Nanobody variants against bacterial enamine deaminase RidA

The nanobody covers a mostly helical surface of the bacterial enamine deaminase RidA. At its centre, a glycine, a tryptophan, a proline and a tyrosine lie along one helical face, with a pair of alanines from near the N terminus alongside and charged residues around the rim. Every statement about binding here comes from a prediction, and the structures too are computed rather than measured.

Target sequence: MTASITRLNPPTMPDAAAAGYSQISIAEAGRIACISGQVAWTPDGSPVPAMLGGQAELVVRNAKAALAAIGATAKDLMIVRIYLVDLNETRLGELWPHIYDLFDGAQPSLTGIGVAALAGPDLQVEIEMTVRVPD

Starting nanobody: QWQLVESGGGLVQAGGSLRLSCTASGFSDTPRLMAWYRQTAGNEREWVAFINDGGFNLYAKSVKGRFTISRDNAKNTVYLQMNSLKPEDTAVYYCATVPSRRSPESNLHWGQGTPVTVSS

The predicted pose of the binder on its target:
Amino acid sequence: MTASITRLNPPTMPDAAAAGYSQISIAEAGRIACISGQVAWTPDGSPVPAMLGGQAELVVRNAKAALAAIGATAKDLMIVRIYLVDLNETRLGELWPHIYDLFDGAQPSLTGIGVAALAGPDLQVEIEMTVRVPD
Amino acid sequence: QWQLVESGGGLVQAGGSLRLSCTASGFSDTPRLMAWYRQTAGNEREWVAFINDGGFNLYAKSVKGRFTISRDNAKNTVYLQMNSLKPEDTAVYYCATVPSRRSPESNLHWGQGTPVTVSS
């Protein structure tokens, strides 16, 4: 699979693979897609779910739709950035099963960031993706 | 067809212990992540803990230090050892998983639940 992204977890760095992500992702030359941060909005304007887990489910659905639109899957993810209102260990743990669902067995690079707010009063989580578009 | 079957719930006095089990069957691969959730009447399900196939785990703050999640990958079984139980731990406990091959519309798979009652 010469088009696969190379994942590195050097022994001189903390073990990201144990948590399901990679410290380093190397893509071969090609087209790069920057996908806008996805939040818990829907095409039909359904209410934003009250709980983080419900929001995460919608965010992941939107993220998968974006991947499908460019003919990509989670294997093509270079880095995923997570923006979480009120980041703490409990809320990160609540989110993690949904991150595993998005990753679908892949281990992209990952950044998690606590933020004061997102672009909407009820939004709790946003996921931004950088993708190597398949040839 | 896949199944998640929980067991081990029951009535226990405050300060006591219970051990919950959940066995996953019908999956083509070992589930990459298994989790416990709980639900009280009139409320949404609350995440309790998860463990991945390599043993990485996290706990909700309300249970950290009292509950221990573990798994036996050969049996596709996850356990929740619940010590120092409190009346506020009373809930129906649900097992959940993220199988390795999922459609976009089905993020988590759920068991039917096992009730736990902690009396004061």

Residues are numbered sequentially along each chain, without an antibody numbering scheme. In the starting model, the binder's CDR2 lies over target Ala18, Ala19, Glu89, Gly93, Trp96 and Tyr100, while CDR1 and CDR3 meet around target Pro97 and Tyr100. The framework also takes part, with binder Trp47 against target Thr90, Gly93 and Glu94, and binder Lys64 in a salt bridge with target Glu89. Each variant is made from, and compared with, the best design so far, called the parent.

1. With R32L, Y59H and V98I, computed binding goes down. In CDR1, Arg32 reaches target Tyr100 and Gly105, whereas the shorter leucine reaches only Tyr100. In CDR3, Ile98 covers target Pro97, Tyr100 and Asp101 just as valine does, but binder Leu108 loses contact with target His98. Position 59 in CDR2 only grazes the target with either side chain. The reduced coverage may explain the drop, though no edit can be singled out. The starting design remains the parent.

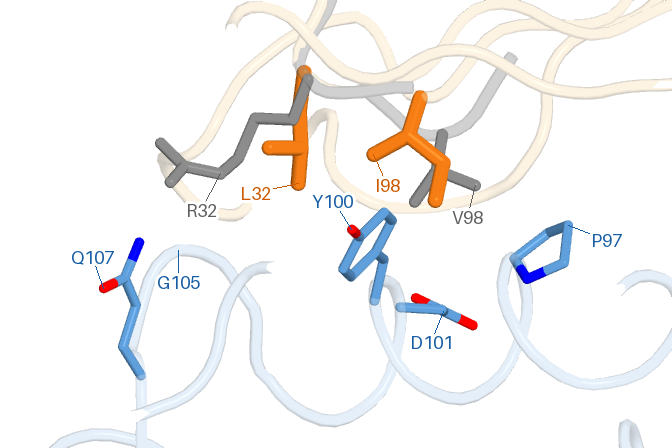
V98I and R32L near target Pro97, Tyr100, Asp101 and Gly105, with old side chains in gray, new ones in orange and target residues in blue. Here and below, any dashes link polar atoms that lie close in one sampled model; only those that persist from model to model count as bonds in the text.

2. N52T, R102N and S103T together send computed binding up. In CDR2, Thr52 keeps the asparagine's hydrogen bond to the backbone of target Ala18 and still rests against target Tyr100, although it no longer hydrogen bonds to it. The CDR3 positions, previously only brushing the rim, now engage it: Asn102 hydrogen bonds to target Asp104, and the backbone of Thr103 to target Lys64. These polar contacts could account for the gain, but their effect cannot be separated from that of Thr52. All three edits are carried forward.

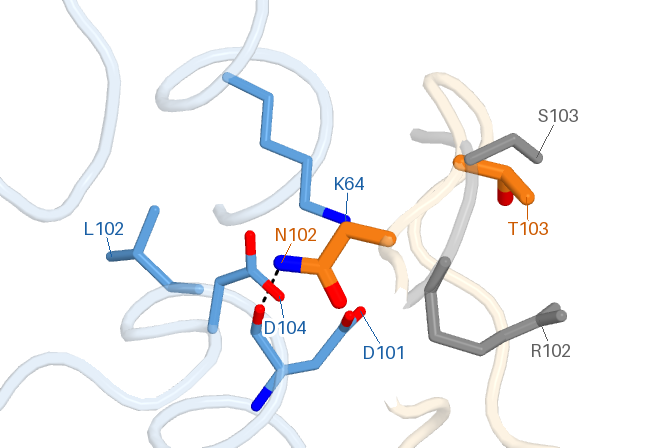
R102N and S103T with target Lys64, Asp101, Leu102 and Asp104.

3. Computed binding goes up with P104E and L108I, both in CDR3. Pro104 skims target Arg61, and the glutamate replacing it has no stable partner. Ile108 lies against target Pro97 and His98, as leucine does. Meanwhile, the hydrogen bonds from binder Asn102 and Thr103 disappear, and binder Val98 leaves target Asp101. The contacts do not explain the improvement; a closer fit of isoleucine or a more relaxed loop without proline is only a possibility. This variant becomes the parent.

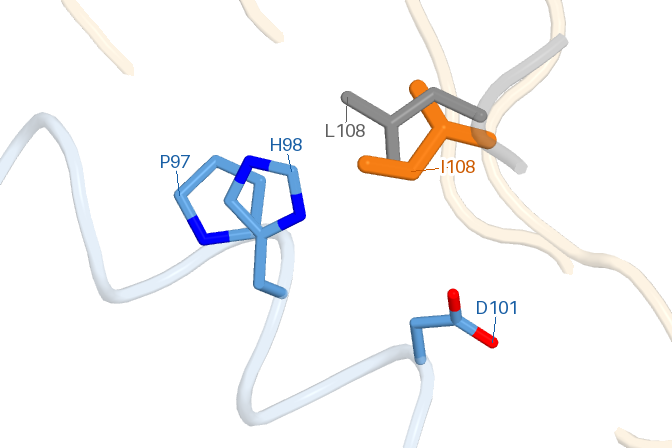
L108I beside target Pro97, His98 and Asp101.

4. F50Y alone takes computed binding down sharply. Either ring at this CDR2 position sits against target Gly93 and Trp96, but with tyrosine, binder Phe56 loses target Trp96 and binder Leu58 loses target Gly93. A new hydrogen bond from binder Ser106 to target Asp101 does not compensate. Since glycine lets a ring approach the helix closely, the likely reading is that an added hydroxyl fits poorly in this snug, nonpolar spot and unsettles its neighbours. The parent keeps Phe50.

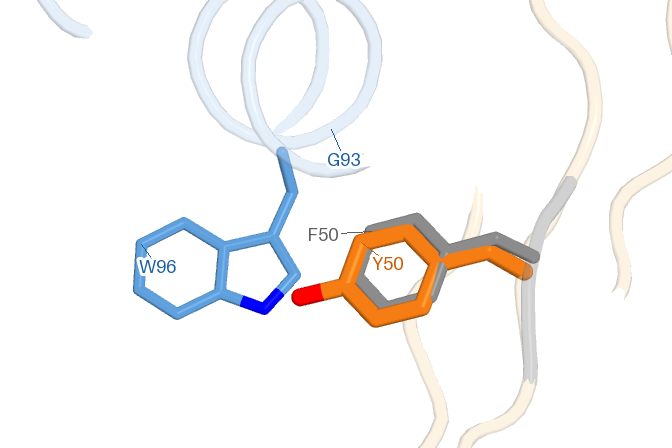
F50Y beside target Gly93 and Trp96.

5. For the single edit L58H, computed binding goes far down. Leu58 in CDR2 spans target Glu89, Leu92 and Gly93. Histidine hydrogen bonds to the backbone of Glu89 but gives up Leu92 and Gly93, and binder Phe56 again parts from target Trp96. A flat, polar ring appears to be a poor substitute for branched hydrocarbon here, even when it finds a hydrogen bond. The edit is dropped.

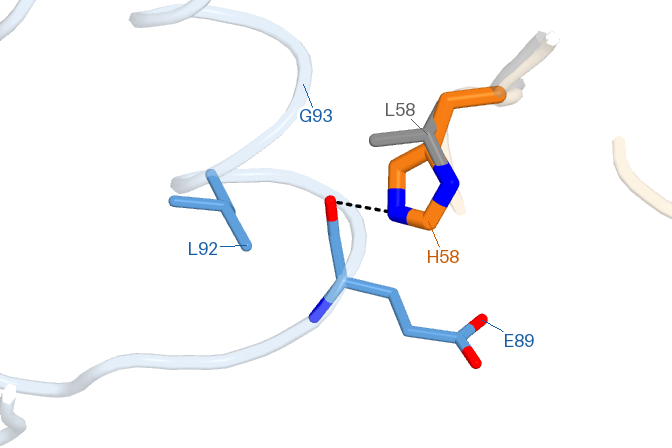
L58H with target Glu89, Leu92 and Gly93.

6. Combining F56Y, S106W and N107K brings computed binding down. Tyr56 in CDR2 retains the phenylalanine's contacts with target Ala18, Ala19 and Trp96. In CDR3, Trp106 leans on target Lys64, where serine has no lasting contact, but the backbone of binder Glu105 loses its hydrogen bond to that lysine. Lys107 hardly reaches target Asp101, against which Asn107 sits. A disturbed rim is a plausible cause, though the hydroxyl at position 56 may contribute. The parent is unchanged.

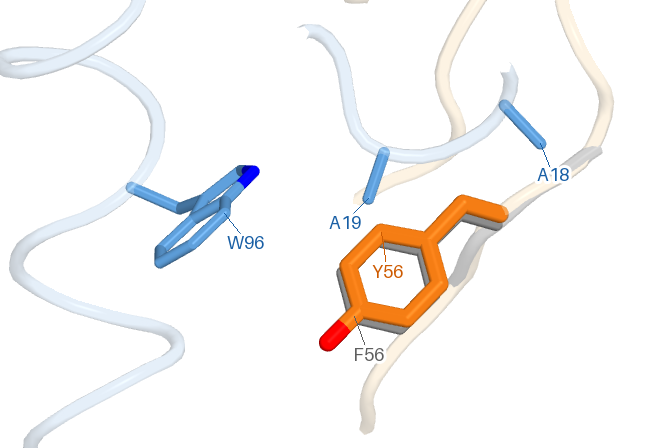
F56Y with target Ala18, Ala19 and Trp96.

7. When F50Y is paired with R101S, computed binding goes down steeply. Tyr50 keeps the contacts with target Gly93 and Trp96 and this time hydrogen bonds to Trp96. However, binder Phe56 loses that tryptophan, and binder Leu58 loses target Leu92 and Gly93. Binder position 101 in CDR3 only brushes target Asp104 as either arginine or serine. The resemblance to variant 4 points to the tyrosine, and suggests that satisfying its hydroxyl does not repay the lost packing. Neither edit is kept.

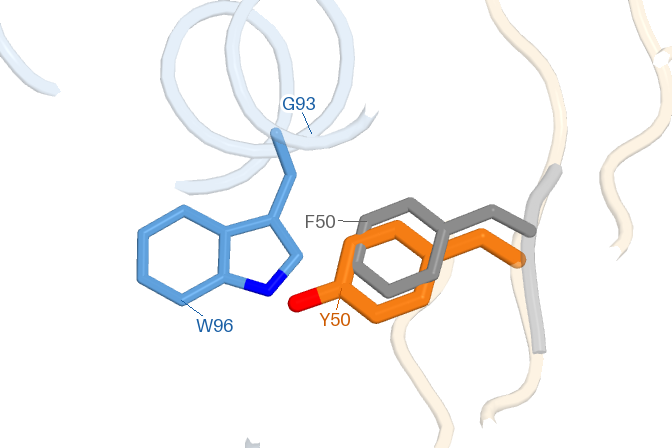
F50Y next to target Gly93 and Trp96.

8. G54Y with E105Q drives computed binding far down. Gly54 in CDR2 scarcely meets target Ala18, whereas tyrosine covers both Ala17 and Ala18. Gln105 preserves the hydrogen bond from its backbone to target Lys64. Elsewhere, binder Val98 regains target Asp101 and binder Leu58 loses target Leu92. These changes hardly explain so large a fall. The CDR2 turn may need glycine's backbone freedom, or the negative charge at binder position 105 may be useful near target Arg61 and Lys64. The parent stands.

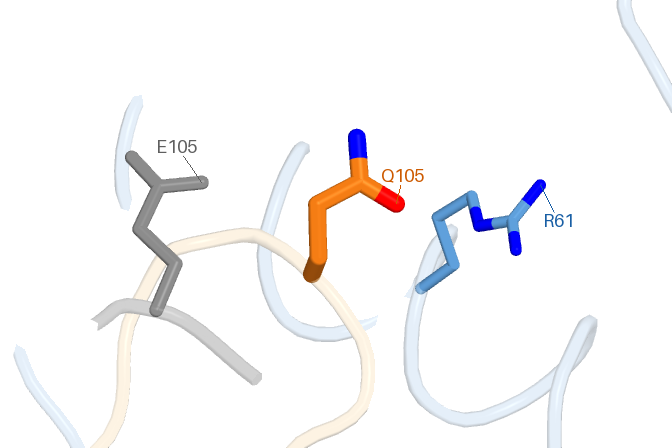
E105Q near target Arg61, with the old binder laid onto the new pose.

9. With P99V alone, computed binding goes up. Neither residue at this CDR3 position makes a stable contact with the target, but the loop around it gains hydrogen bonds: binder Ser100 to target Asp104, binder Ser106 to target Asp101, and binder Asn107 to the backbone of Asp101. Binder Leu58 loses target Gly93, so that loss alone need not be harmful. Proline restricts the backbone and lacks an amide hydrogen, and replacing it probably lets CDR3 settle against the acidic rim. Val99 is carried forward.

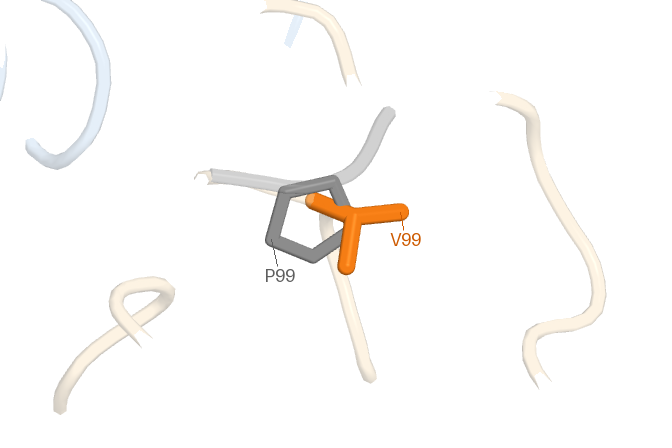
P99V, with no target residue close enough to be drawn.

10. Computed binding goes down heavily with F50M, S106Y and N107L. Met50 touches target Trp96 but, unlike phenylalanine, misses Gly93. Tyr106 forfeits the serine's hydrogen bond to target Asp101, and Leu107 replaces the asparagine's bonds to target Asp101 and Asp104 with simple packing on His98 and Asp101. Binder Ser100 and Glu105 lose their hydrogen bonds too, and binder Ile108 leaves target Pro97. Gains around target Glu89 and Gly93 do not offset what looks like damage to both centre and rim. The edits are discarded.

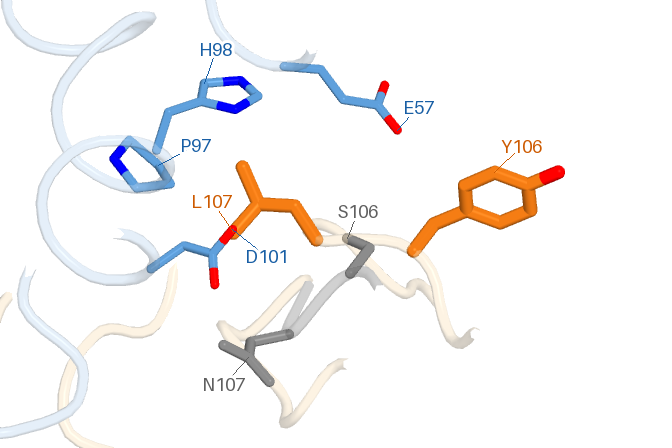
N107L and S106Y with target Glu57, Pro97, His98 and Asp101, the old binder laid onto the new pose.

11. D29E and N102K leave computed binding about level. Neither position 29 in CDR1 nor position 102 in CDR3 holds a stable contact with the target, before or after, which probably explains their tolerance. The hydrogen bond that Asn102 makes in variant 2 is already absent from this parent, so lysine has none to break. The parent is retained.

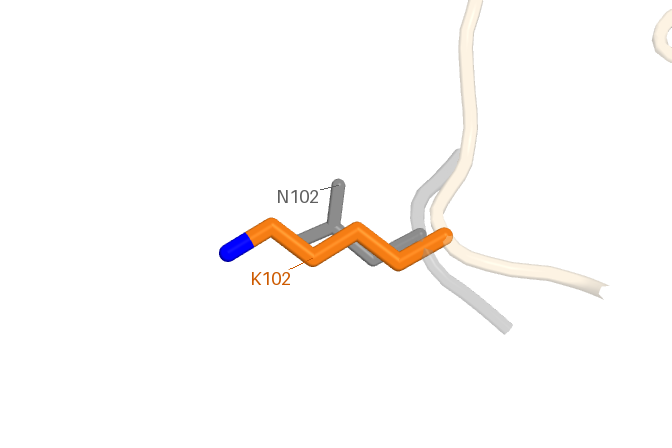
N102K, with no target residue near enough to appear.

12. Under F50M, T52Y and N107V, computed binding goes a long way down. Met50 again misses target Gly93. Tyr52 spreads over target Ala19, Gly20, Trp96 and Tyr100 and hydrogen bonds to Trp96, but surrenders the threonine's bond to the backbone of target Ala18. Binder Leu33 loses target Trp96 and binder Phe56 loses Ala18, suggesting crowding by the larger ring. Val107 keeps none of the asparagine's bonds to target Asp101 and Asp104. New hydrogen bonds to target Ala17 and Glu89 do not rescue the variant, and any of its edits could be responsible. None is kept.

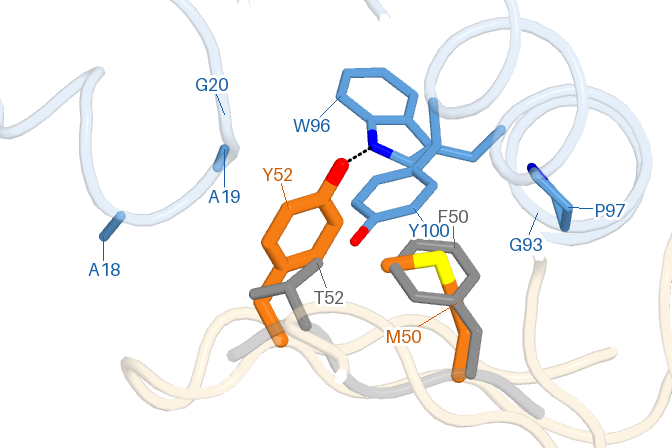
T52Y and F50M among target Ala18, Ala19, Gly20, Gly93, Trp96, Pro97 and Tyr100.

13. F56M, S100N and S106E push computed binding sharply down. Met56 retains only target Ala19, losing the ring's contacts with Ala18 and Trp96. Binder Asn100 exchanges the serine's hydrogen bond to target Asp104 for one to the backbone of target Gly105. Glu106 replaces a hydrogen bond to target Asp101 with a negative charge close to both that residue and target Glu57. Lost packing and charge repulsion are both credible causes. The parent stays.

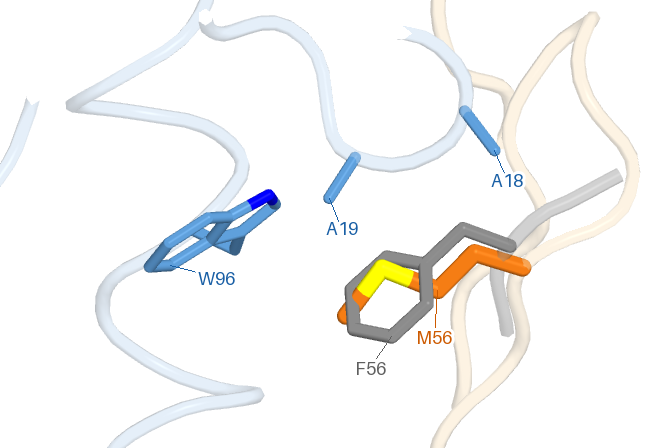
F56M with target Ala18, Ala19 and Trp96.

14. With R32M, L33Y and F56Y, computed binding goes down by a wide margin. Met32 only grazes target Tyr100, on which arginine rests, and Tyr33 keeps target Pro97 and Tyr100 but loses the leucine's contact with Trp96. Tyr56 holds the phenylalanine's contacts and adds a hydrogen bond to target Trp96. In CDR3, Val98 gains contact with target Asp101, but Ser106 loses its bond to that residue, and Asn107 its bonds to the Asp101 backbone and to Asp104. Changes at the centre thus seem to spread to the rim, though no edit is isolated. The variant is set aside.

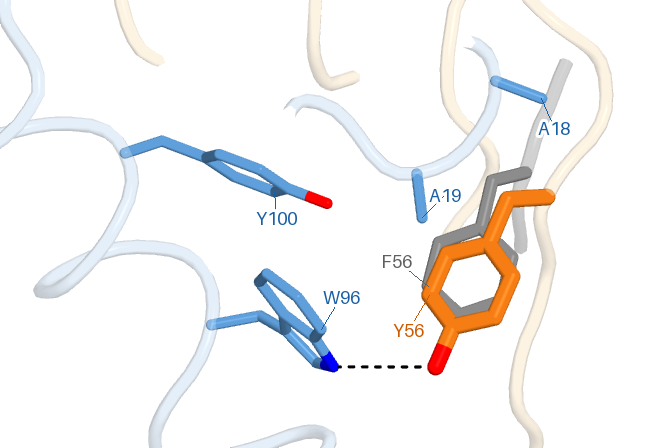
F56Y beside target Ala18, Ala19, Trp96 and Tyr100.

15. Computed binding goes far down with F56I and Y59H. Ile56 still covers target Ala18 and Ala19 but does not reach Trp96 as phenylalanine does. Binder position 59 stays marginal, and binder Leu58 regains target Gly93. The missing aromatic contact is the likeliest explanation, although Y59H also appears in variant 1 and cannot be cleared. Neither edit is adopted.

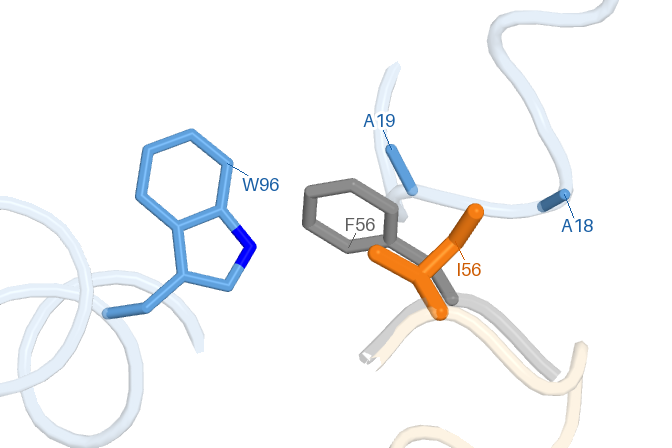
F56I with target Ala18, Ala19 and Trp96.

The best design is variant 9, which carries N52T, P99V, R102N, S103T, P104E and L108I. Its computed binding is far above that of the start, and its interface is predicted with confidence.

Final nanobody: QWQLVESGGGLVQAGGSLRLSCTASGFSDTPRLMAWYRQTAGNEREWVAFITDGGFNLYAKSVKGRFTISRDNAKNTVYLQMNSLKPEDTAVYYCATVVSRNTEESNIHWGQGTPVTVSS

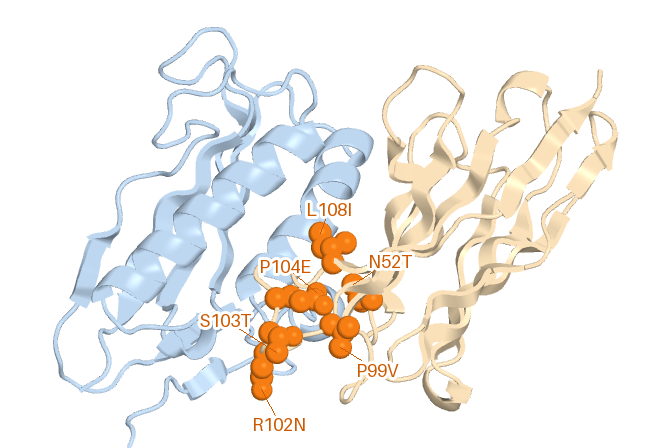
The whole final complex, with the target in pale blue, the binder in pale orange and side chains that differ from the start as orange spheres.

At the centre of this site, the predictions favor close nonpolar packing: binder Phe50 on target Gly93 and Trp96, Phe56 bridging target Ala18, Ala19 and Trp96, and Leu58 along target Glu89 and Leu92. Single edits support Phe50 and Leu58, while the case for Phe56 rests on combined variants. Binder Arg32, Leu33, Val98 and Ile108 cover the patch around target Pro97 and Tyr100, and a small polar residue at binder position 52 bonds to the backbone of target Ala18. The framework contacts, including binder Trp47 and Lys64, persist but are untested.

At the rim, the predictions favor small, neutral hydrogen bonders, with binder Ser100, Ser106 and Asn107 facing target Asp101 and Asp104, and valine rather than proline at binder position 99. They disfavor tyrosine at binder position 50, histidine at 58 and changes that separate residue 56 from target Trp96. On the weaker evidence of combined edits, they also argue against bulk at binder positions 52, 54 and 106, a hydrophobic residue at 107, and negative charge beside target Asp101. In these models, an added hydrogen bond at the centre does not make up for lost packing there.